# Mutating an antibody Fv against a bacterial cupin

The target is a bacterial cupin, whose residues carry no prefix: MEIEVRKPTPEELEKLNIKSWPIWEKEESSFDWYYDEQETCYFLEGEVEVELPDGRRIKVEKGDLAVFPQGLKCKWNIKKAVRKHYNFG

The starting Fv, with heavy (H:) and light (L:) chains each numbered sequentially: VH: QVQLQESGPGLVKPSETLSLTCAVSGYSINSNFYWGWIRQPPGKGLEWIGSILRSRYTSYNPSLKSRVTISVDTSKNQFSLKLSSVTAADTAVYYCAGRKSNSFAFDNWGQGTLVTVSS VL: QSVLTQPPSVSAAPGQKVTISCSGSSSDLSNPEYSWYQQLPGTAPKKLIYDNNKRASGIPDRFSGSKSGTSATLGITGLQTGDEADYYCGTPVSHRRFVFGGGTKLEIK

Modelled complex:
């Protein structure tokens, strides 16, 4: 399972209708997480290090679009307070 | 500051649909809250039934999923529970509750309403 | 399905200290941030502890929470007769799903 992380264009954000997606915020913290469905996130602020089960660490930060696949188990290590749009499916 | 109040029939016949409504005040139903239903059979523990986020994203307890619908009426600032094909095992106090989308806890609870399933 | 296990009951005298445990028993349970709820007789539950160890507004500091691995603990010191209630742990098992422990009845004797 792979986390997709990329910098989307403004045109792509408009097509996805990102501004209609709910907002999630969380301060610096660490917690395990499980994705029972795919989640797509657009990070407005913050920085997180996501630890995968195989030990890889993926950085996600302000300006990133990240896709977390269904079935993913990971650990979030929030380094800077996060504010993100998110959507399921 | 968020206030929640359950309403609906206190008595439902077996095999029928239990239908409850939760009125939300102090916040818009389309704010970044998971609006949830939790029940408690008499003398038993709390059971999460399901939640809805922004009139769109539903999630249900797998043990109840085939019988549960949670929906929103934005014009009334309310969300609702429908539980189909009820039996006596569905007799419980039903609570509505709100959880901010950035919270791992239910912050606000209604007072609860007893629903009895009886012939 | 994931299950959060709590002891069915605990008891202690006024002024004493108790702890209430809550542990996950499923490999699918994330390493969650736990919350604790107090349910006084005849009332709705209210949030007591969130994010493992943070007290809800208005909760005195004799209530505390902690987490070690997949286990969480609610601590109550200086027990008062008004603390007699049911206590539930809870946690999300995913972004949108939630689970409660079975509950612990605290008796003050």
């Amino acid at each position: 399972m792979e986390i997709e992380v990329r910098k989307p264009t403004p045109e792509e954000l408009e097509k996805l209708n990102i501004k209609s997606w709910p907002i999630w915020e969380k301060e610096e913290s660490s917690f395990d997480w499980y994705y029972d469905e795919q989640e797509t996130c657009y990070f407005l602020e913050g920085e997180v290090e996501v630890e995968l089960p195989d030990g890889r660490r993926i950085k996600v930060e302000k300006g990133d679009l990240a896709v977390f696949p269904q079935g993913l188990k990971c650990k979030w290590n929030i380094k800077k307070a996060v504010r993100k749009h998110y959507n399921f499916g | 500051q968020v206030q929640l109040q359950e309403s609906g029939p206190g008595l439902v016949k077996p095999s029928e649909t239990l239908s409850l409504t939760c009125a939300v005040s102090g916040y818009s139903i389309n704010s970044n809250f998971y609006w949830g239903w939790i029940r408690q059979p008499p003398g038993k523990g709390l059971e999460w039934i399901g939640s809805i986020l922004r009139s769109r994203y539903t999630s249900y307890n797998p043990s109840l999923k085939s019988r549960v619908t949670i929906s929103v009426d934005t014009s009334k600032n309310q969300f609702s529970l429908k539980l189909s094909s009820v039996t006596a095992a569905d007799t419980a106090v039903y609570y509505c509750a709100g959880r901010k989308s950035n919270s791992f806890a239910f912050d606000n609870w209604g007072q609860g309403t007893l629903v009895t399933v009886s012939s | 399905q994931s299950v959060l296990t709590q002891p069915p009951s605990v008891s202690a005298a006024p002024g004493q200290k108790v702890t209430i445990s809550c542990s996950g028993s499923s490999s699918d349970l994330s390493n969650p941030e736990y919350s604790w709820y107090q349910q006084l007789p005849g009332t709705a539950p209210k949030k007591l502890i969130y994010d493992n160890n943070k007290r809800a507004s208005g909760i005195p500091d004799r209530f505390s929470g902690s987490k070690s691995g997949t286990s969480a603990t609610l601590g109550i010191t200086g027990l008062q007769t008004g603390d007699e209630a049911d206590y539930y742990c809870g946690t999300p098992v995913s972004h949108r799903r939630f689970v409660f422990g079975g509950g612990t009845k605290l008796e003050i004797k």

All structures and binding effects described here are computed predictions, not measurements.

## L:D28E

L:D28 in CDR-L1 forms a salt bridge with K73. What verdict does L:D28E earn for binding?

Unfavourable; predicted binding goes down, and the starting design remains the parent. No reliable pose emerges. Since glutamate keeps the charge, its extra length may be the problem.

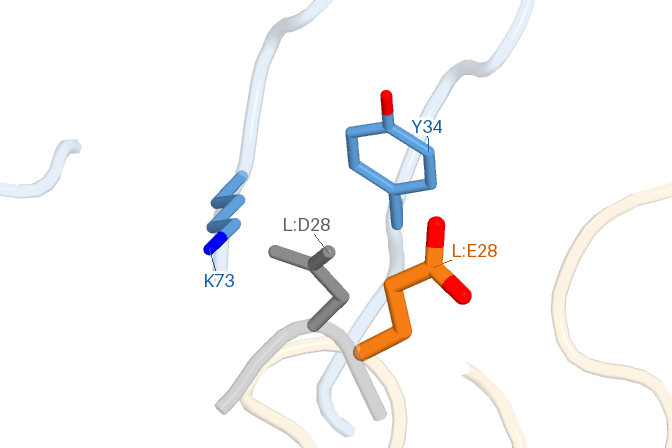
L:D28E overlaid on the parent's pose near Y34 and K73, with the old side chain gray, the new one orange and target residues blue. Only one of the repeated predictions is pictured each time, with dashes for its possible hydrogen bonds; a bond that most other predictions lack is treated as absent in the text.

## H:R56K

H:R56 in CDR-H2 has no lasting contact with the cupin. Does H:R56K compromise recognition?

No, predicted recognition is essentially unaffected, and the parent stays. Lysine finds no steady partner either, so the swap probably matters little to the interface.

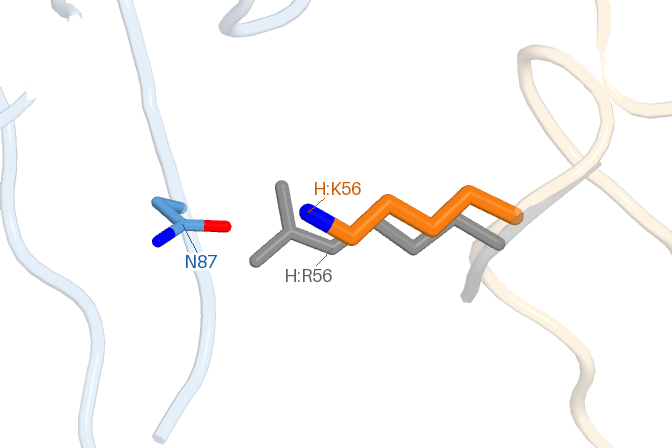
H:R56K beside the target's N87.

## H:N102D and L:H95E

H:N102 in CDR-H3 rests against E25, while L:H95 in CDR-L3 touches W24, W33, Y86 and F88. Is combining H:N102D with L:H95E enhancing, neutral or detrimental for affinity?

Enhancing, by prediction, and this design becomes the parent. H:D102 lies against W24 and hydrogen-bonds to the E25 backbone. L:E95 keeps W33 and F88 and pairs backbone to backbone with Y34. Elsewhere, L:S30 gains a hydrogen bond to D32 and L:S27 loses one to K73. The new bonds may outweigh repulsion from nearby E25 and E39, but neither mutation can be credited alone.

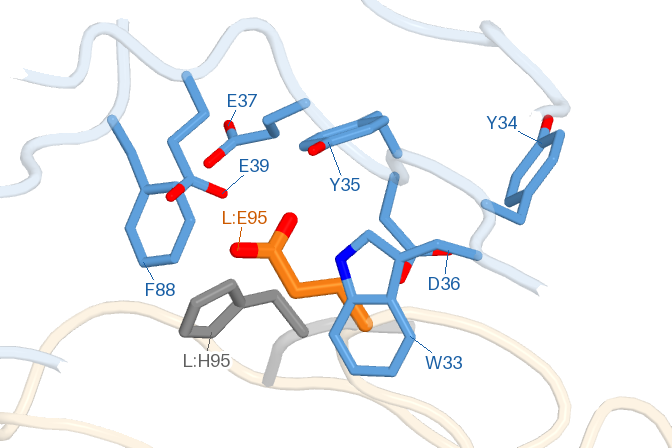
L:H95E among target residues including W33, Y34, E39 and F88.

## H:N32Y

H:N32 in CDR-H1 hydrogen-bonds to Y86 and the I23 backbone. How would you describe the impact of H:N32Y on binding?

Negative, the prediction suggests, so the parent stands. Tyrosine leans on P22 but makes neither hydrogen bond, apparently a poor exchange for the small amide's polar contacts.

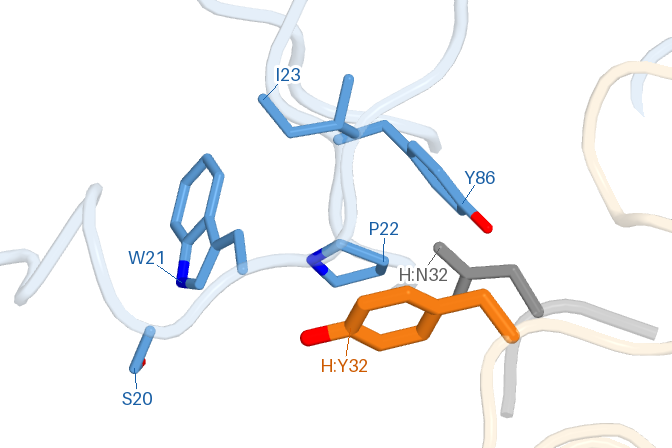
H:N32Y near the target's P22, I23 and Y86.

## H:D102Y

H:D102 touches W24 and bonds to the E25 backbone, close to that residue's negative charge. What verdict would you give H:D102Y?

Unfavourable; computed binding falls, and aspartate stays. Tyrosine only rests against E25. Relief from charge repulsion seems not to repay the lost backbone bond and W24 contact.

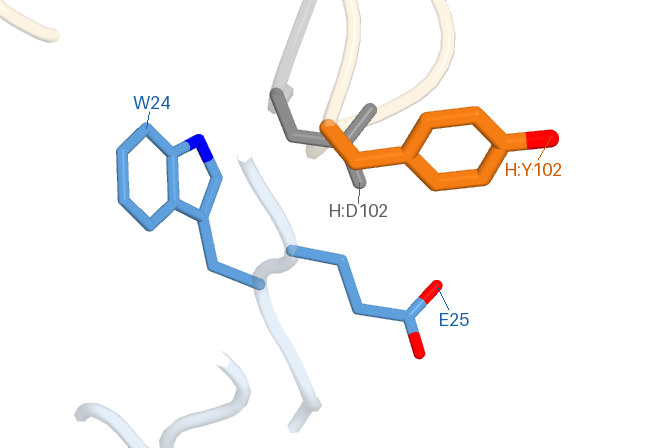
H:D102Y with the target's W24 and E25.

## L:E95Y

L:E95 sits against W33 and F88, near E39, and shares a backbone hydrogen bond with Y34. Does L:E95Y compromise recognition?

Yes, predicted recognition suffers badly, and the mutation is dropped. The design cannot be placed on the target with confidence. Histidine and glutamate both fit here, so tyrosine may simply be too large.

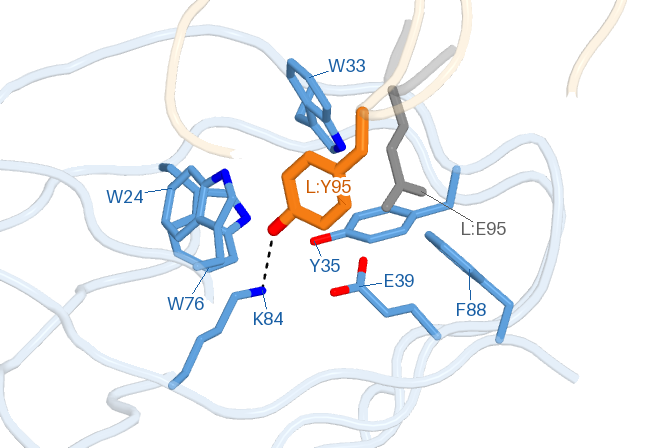
L:E95Y amid target residues including W24, W33, E39 and F88.

## L:R96F

L:R96 in CDR-L3 touches D36 and E37, with a backbone hydrogen bond to the first and a salt bridge to the second. Would you classify L:R96F as enhancing, neutral or detrimental?

Enhancing for modelled affinity, making this the new parent. Phenylalanine gives up the salt bridge, keeps the other contacts and reaches F88. Its neighbour L:E95 gains contact with Y35 and hydrogen bonds to D36, so the loop may be seated more snugly.

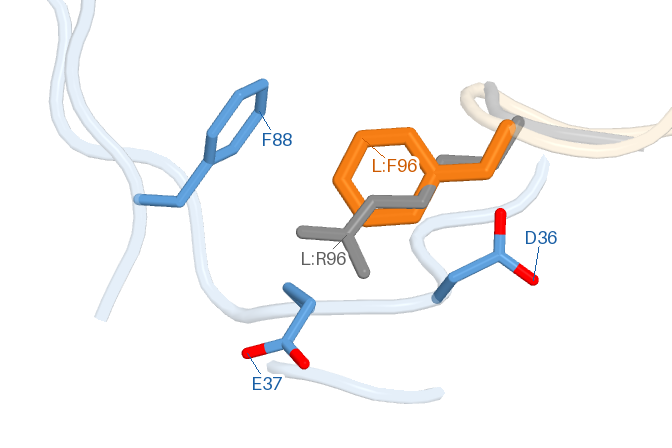
L:R96F with the target's D36, E37 and F88.

## H:Y57F

H:Y57 in CDR-H2 lies against F88. What impact does H:Y57F have on binding?

Negligible, as predicted here, and the parent keeps tyrosine. Phenylalanine meets F88 too, suggesting that the hydroxyl adds little in this parent.

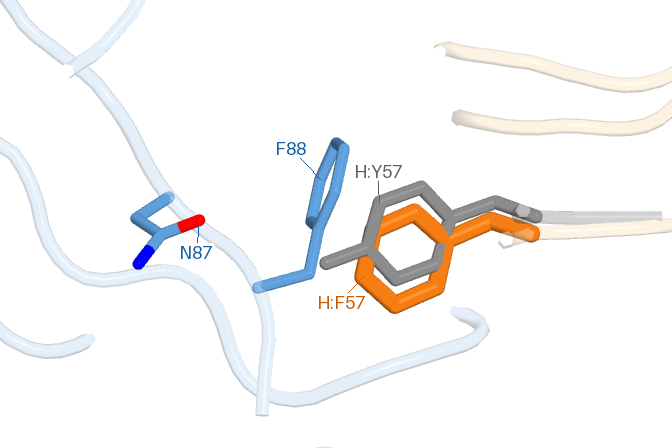
H:Y57F beside the target's N87 and F88.

## L:D51Y

L:D51 in CDR-L2 forms a salt bridge with K26 while lying near the like-charged E27. What is the verdict on L:D51Y?

Strongly unfavourable; predicted binding drops steeply, and the parent is retained. There is no trustworthy pose to inspect, but tyrosine cannot supply the charge that pairs with K26, and its bulk may add to the cost.

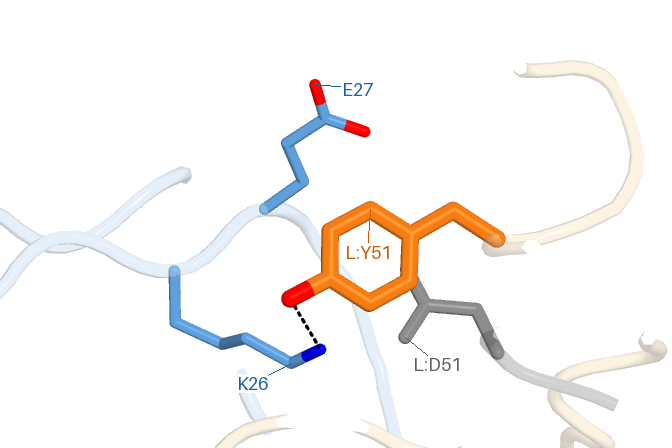
L:D51Y near the target's K26 and E27.

## H:S101D

H:S101 in CDR-H3 hydrogen-bonds to Y86. Does H:S101D compromise recognition?

No, modelled recognition improves, and the mutation is carried forward. Aspartate keeps the bond, presses against Y86 and adds a hydrogen bond from its own backbone to W24. A slightly larger side chain that readily accepts hydrogen bonds probably fills this spot better.

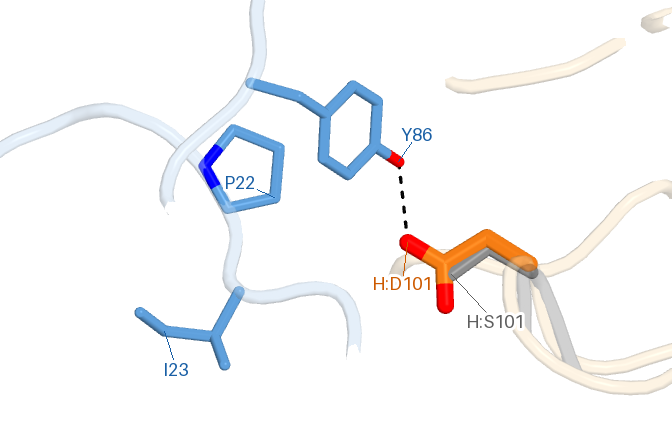
H:S101D with the target's P22, I23 and Y86.

## H:N32L and L:N31G

H:N32 now touches P22, and L:N31 in CDR-L1 hydrogen-bonds to the target's S30 and D32. Is H:N32L with L:N31G enhancing, neutral or detrimental?

Severely detrimental to predicted affinity, so neither is kept. Leucine has no stable contact, and glycine merely grazes F31. Neighbouring CDR-L1 residues gain contacts, but H:D101 and H:D102 lose some. Removing the L:N31 hydrogen bonds is a plausible cause, although the two mutations cannot be separated.

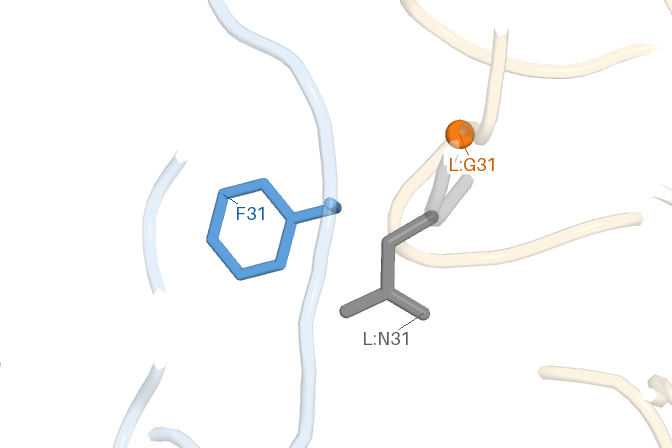
L:N31G near the target's F31, with the parent overlaid on the new pose.

## H:I29V

H:I29 in CDR-H1 makes no persistent target contact. How would you describe the impact of H:I29V?

Negligible for computed binding, leaving the parent unchanged. Valine also stays clear of the cupin, so the missing methyl group probably goes unnoticed at the interface.

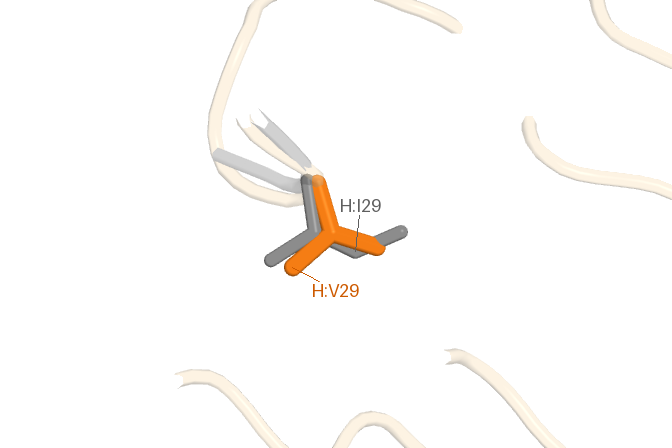
H:I29V, with no target residue close enough to draw.

## L:F96R and L:R97I

In CDR-L3, L:F96 contacts D36, E37 and F88, and L:R97 forms a salt bridge with D36. What verdict do L:F96R and L:R97I earn together?

Unfavourable; expected binding goes down, and the parent stays. L:R96 regains its bridge to E37 and touches F88, while isoleucine rests on D36 without balancing its charge. Heavy-chain contacts also shift, and H:D101 loses its bond to Y86. The missing D36 salt bridge is a likely cost, though this design alone cannot establish that.

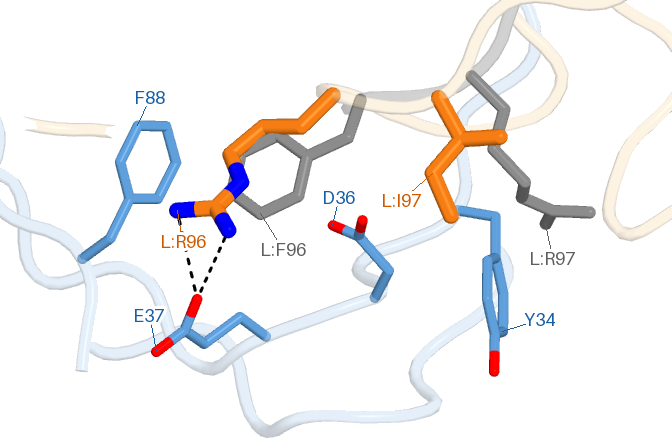
L:F96R and L:R97I with the target's Y34, D36, E37 and F88.

## H:L53Y and L:D28N

H:L53 in CDR-H2 touches F88, and L:D28 pairs with K73. Does combining H:L53Y with L:D28N compromise recognition?

Yes, greatly in the prediction, and both are discarded. Tyrosine contacts and hydrogen-bonds to Y86, while asparagine hardly reaches K73. H:N32 loses P22, and H:D102 loses its bond to E25. The lost charge, a heavy chain displaced by the larger ring, or both could be responsible.

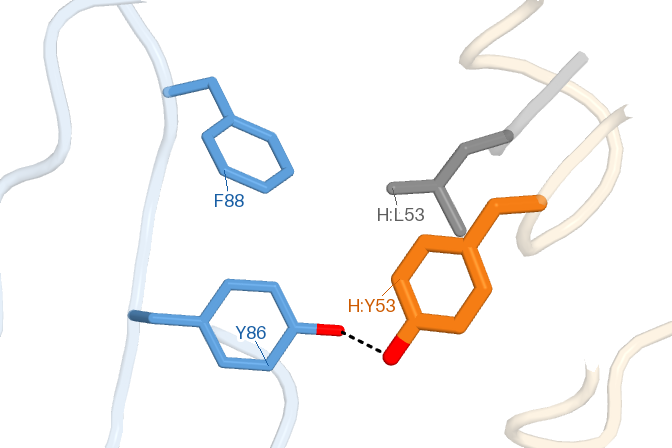
H:L53Y beside the target's Y86 and F88.

## H:D101Y and H:F104Y

In CDR-H3, H:D101 bonds to W24 and Y86, and H:F104 nestles against K26, F31 and W33. Is H:D101Y with H:F104Y enhancing, neutral or detrimental?

Highly detrimental to modelled affinity, so the parent stands. H:Y101 touches W24, Y86 and F88 and bonds to E39, but lacks the aspartate's hydrogen bonds. H:Y104 loses F31, and H:D102 loses its bond to E25. The added bulk may unseat the loop, though neither mutation can be singled out.

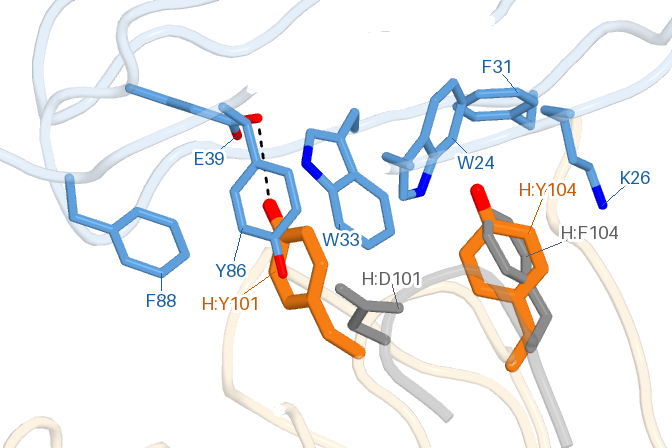
H:D101Y and H:F104Y among target residues including W24, F31, W33, E39 and Y86.

## L:F96R

L:F96 lies against D36, E37 and F88, its backbone bonded to D36. What impact does L:F96R have by itself?

Negligible for predicted binding, and phenylalanine stays. Arginine again bridges to E37 and touches F88. The contacts do not explain why reversing a helpful mutation costs so little, so phenylalanine's advantage is uncertain with H:D101 present. The result also points to L:R97I as the harmful half of the earlier pair.

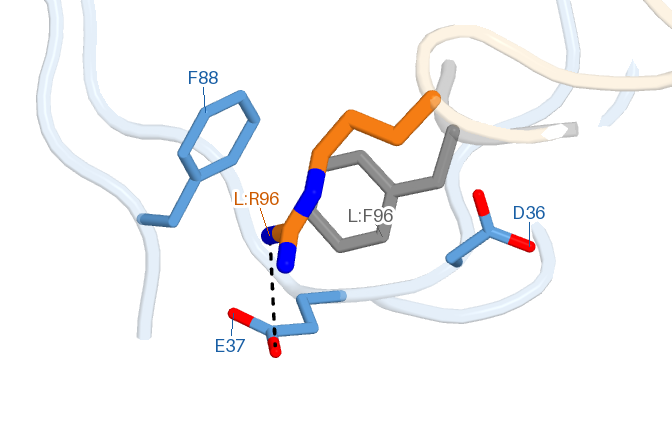
L:F96R with the target's D36, E37 and F88.

## L:E33L

L:E33 in CDR-L1 forms a salt bridge with K26. What verdict would you give L:E33L?

Favourable; predicted binding goes up, and this design becomes the parent. Leucine settles against F31, although L:E95 loses hydrogen bonds to the D36 and E37 backbones. With L:D51 still pairing with K26, a nonpolar side chain beside the F31 ring is probably worth more than another acid.

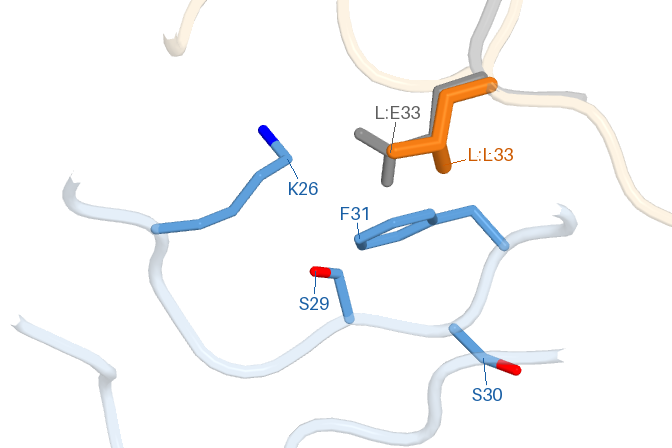
L:E33L near the target's K26, S30 and F31.

## L:S27D

L:S27 in CDR-L1 hydrogen-bonds to K73 through its backbone. Does L:S27D compromise recognition?

No, computed recognition is about the same, and serine stays. Aspartate makes the same backbone bond without adding a salt bridge, which likely explains why the side chain matters little.

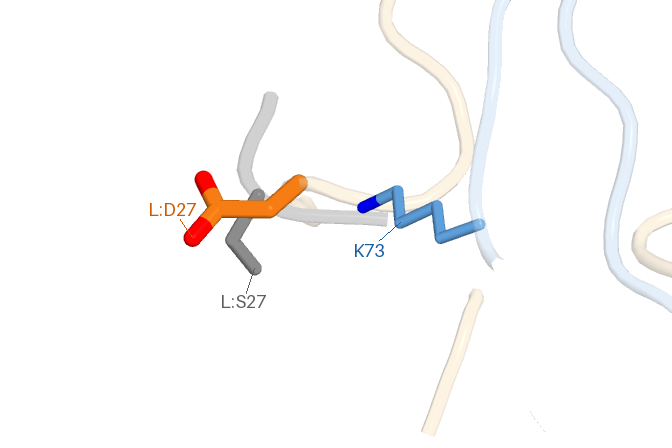
L:S27D beside the target's K73.

## Which design comes out best?

The best design carries H:S101D, H:N102D, L:E33L, L:H95E and L:R96F. It is predicted to bind far better than the starting Fv, with a confidently modelled interface.

Its sequence is: VH: QVQLQESGPGLVKPSETLSLTCAVSGYSINSNFYWGWIRQPPGKGLEWIGSILRSRYTSYNPSLKSRVTISVDTSKNQFSLKLSSVTAADTAVYYCAGRKDDSFAFDNWGQGTLVTVSS VL: QSVLTQPPSVSAAPGQKVTISCSGSSSDLSNPLYSWYQQLPGTAPKKLIYDNNKRASGIPDRFSGSKSGTSATLGITGLQTGDEADYYCGTPVSEFRFVFGGGTKLEIK

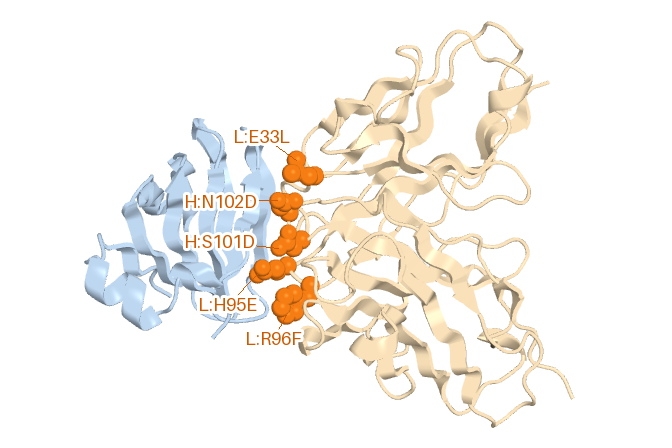
The whole final complex, with the target pale blue, the binder pale orange and side chains that differ from the start as orange spheres.

## What does this target want from a binder?

The predictions favour compact polar residues that hydrogen-bond along the cupin's strands, combined with nonpolar contacts on its aromatic rings. In CDR-H3, H:D101 and H:D102 engage W24, E25 and Y86, while H:F104 covers K26, F31 and W33. In CDR-L1, L:N31 bonds to S30 and D32, and hydrophobic L:L33 suits F31. In CDR-L3, L:E95 lies against W33 and F88, and either phenylalanine or arginine can serve at L:96.

They also favour selected charge pairs: L:D51 with K26 and L:R97 with D36. Aspartate seems the safest choice at L:28, although its K73 salt bridge is absent from the final model. The bridge from L:E33, by contrast, is worth trading away.

The main thing to avoid is tyrosine in place of smaller polar contact residues, which lowers predicted binding at H:32, H:102, L:51 and L:95. Little is expected from conservative swaps away from the contacts, or from side-chain changes that merely preserve an existing contact.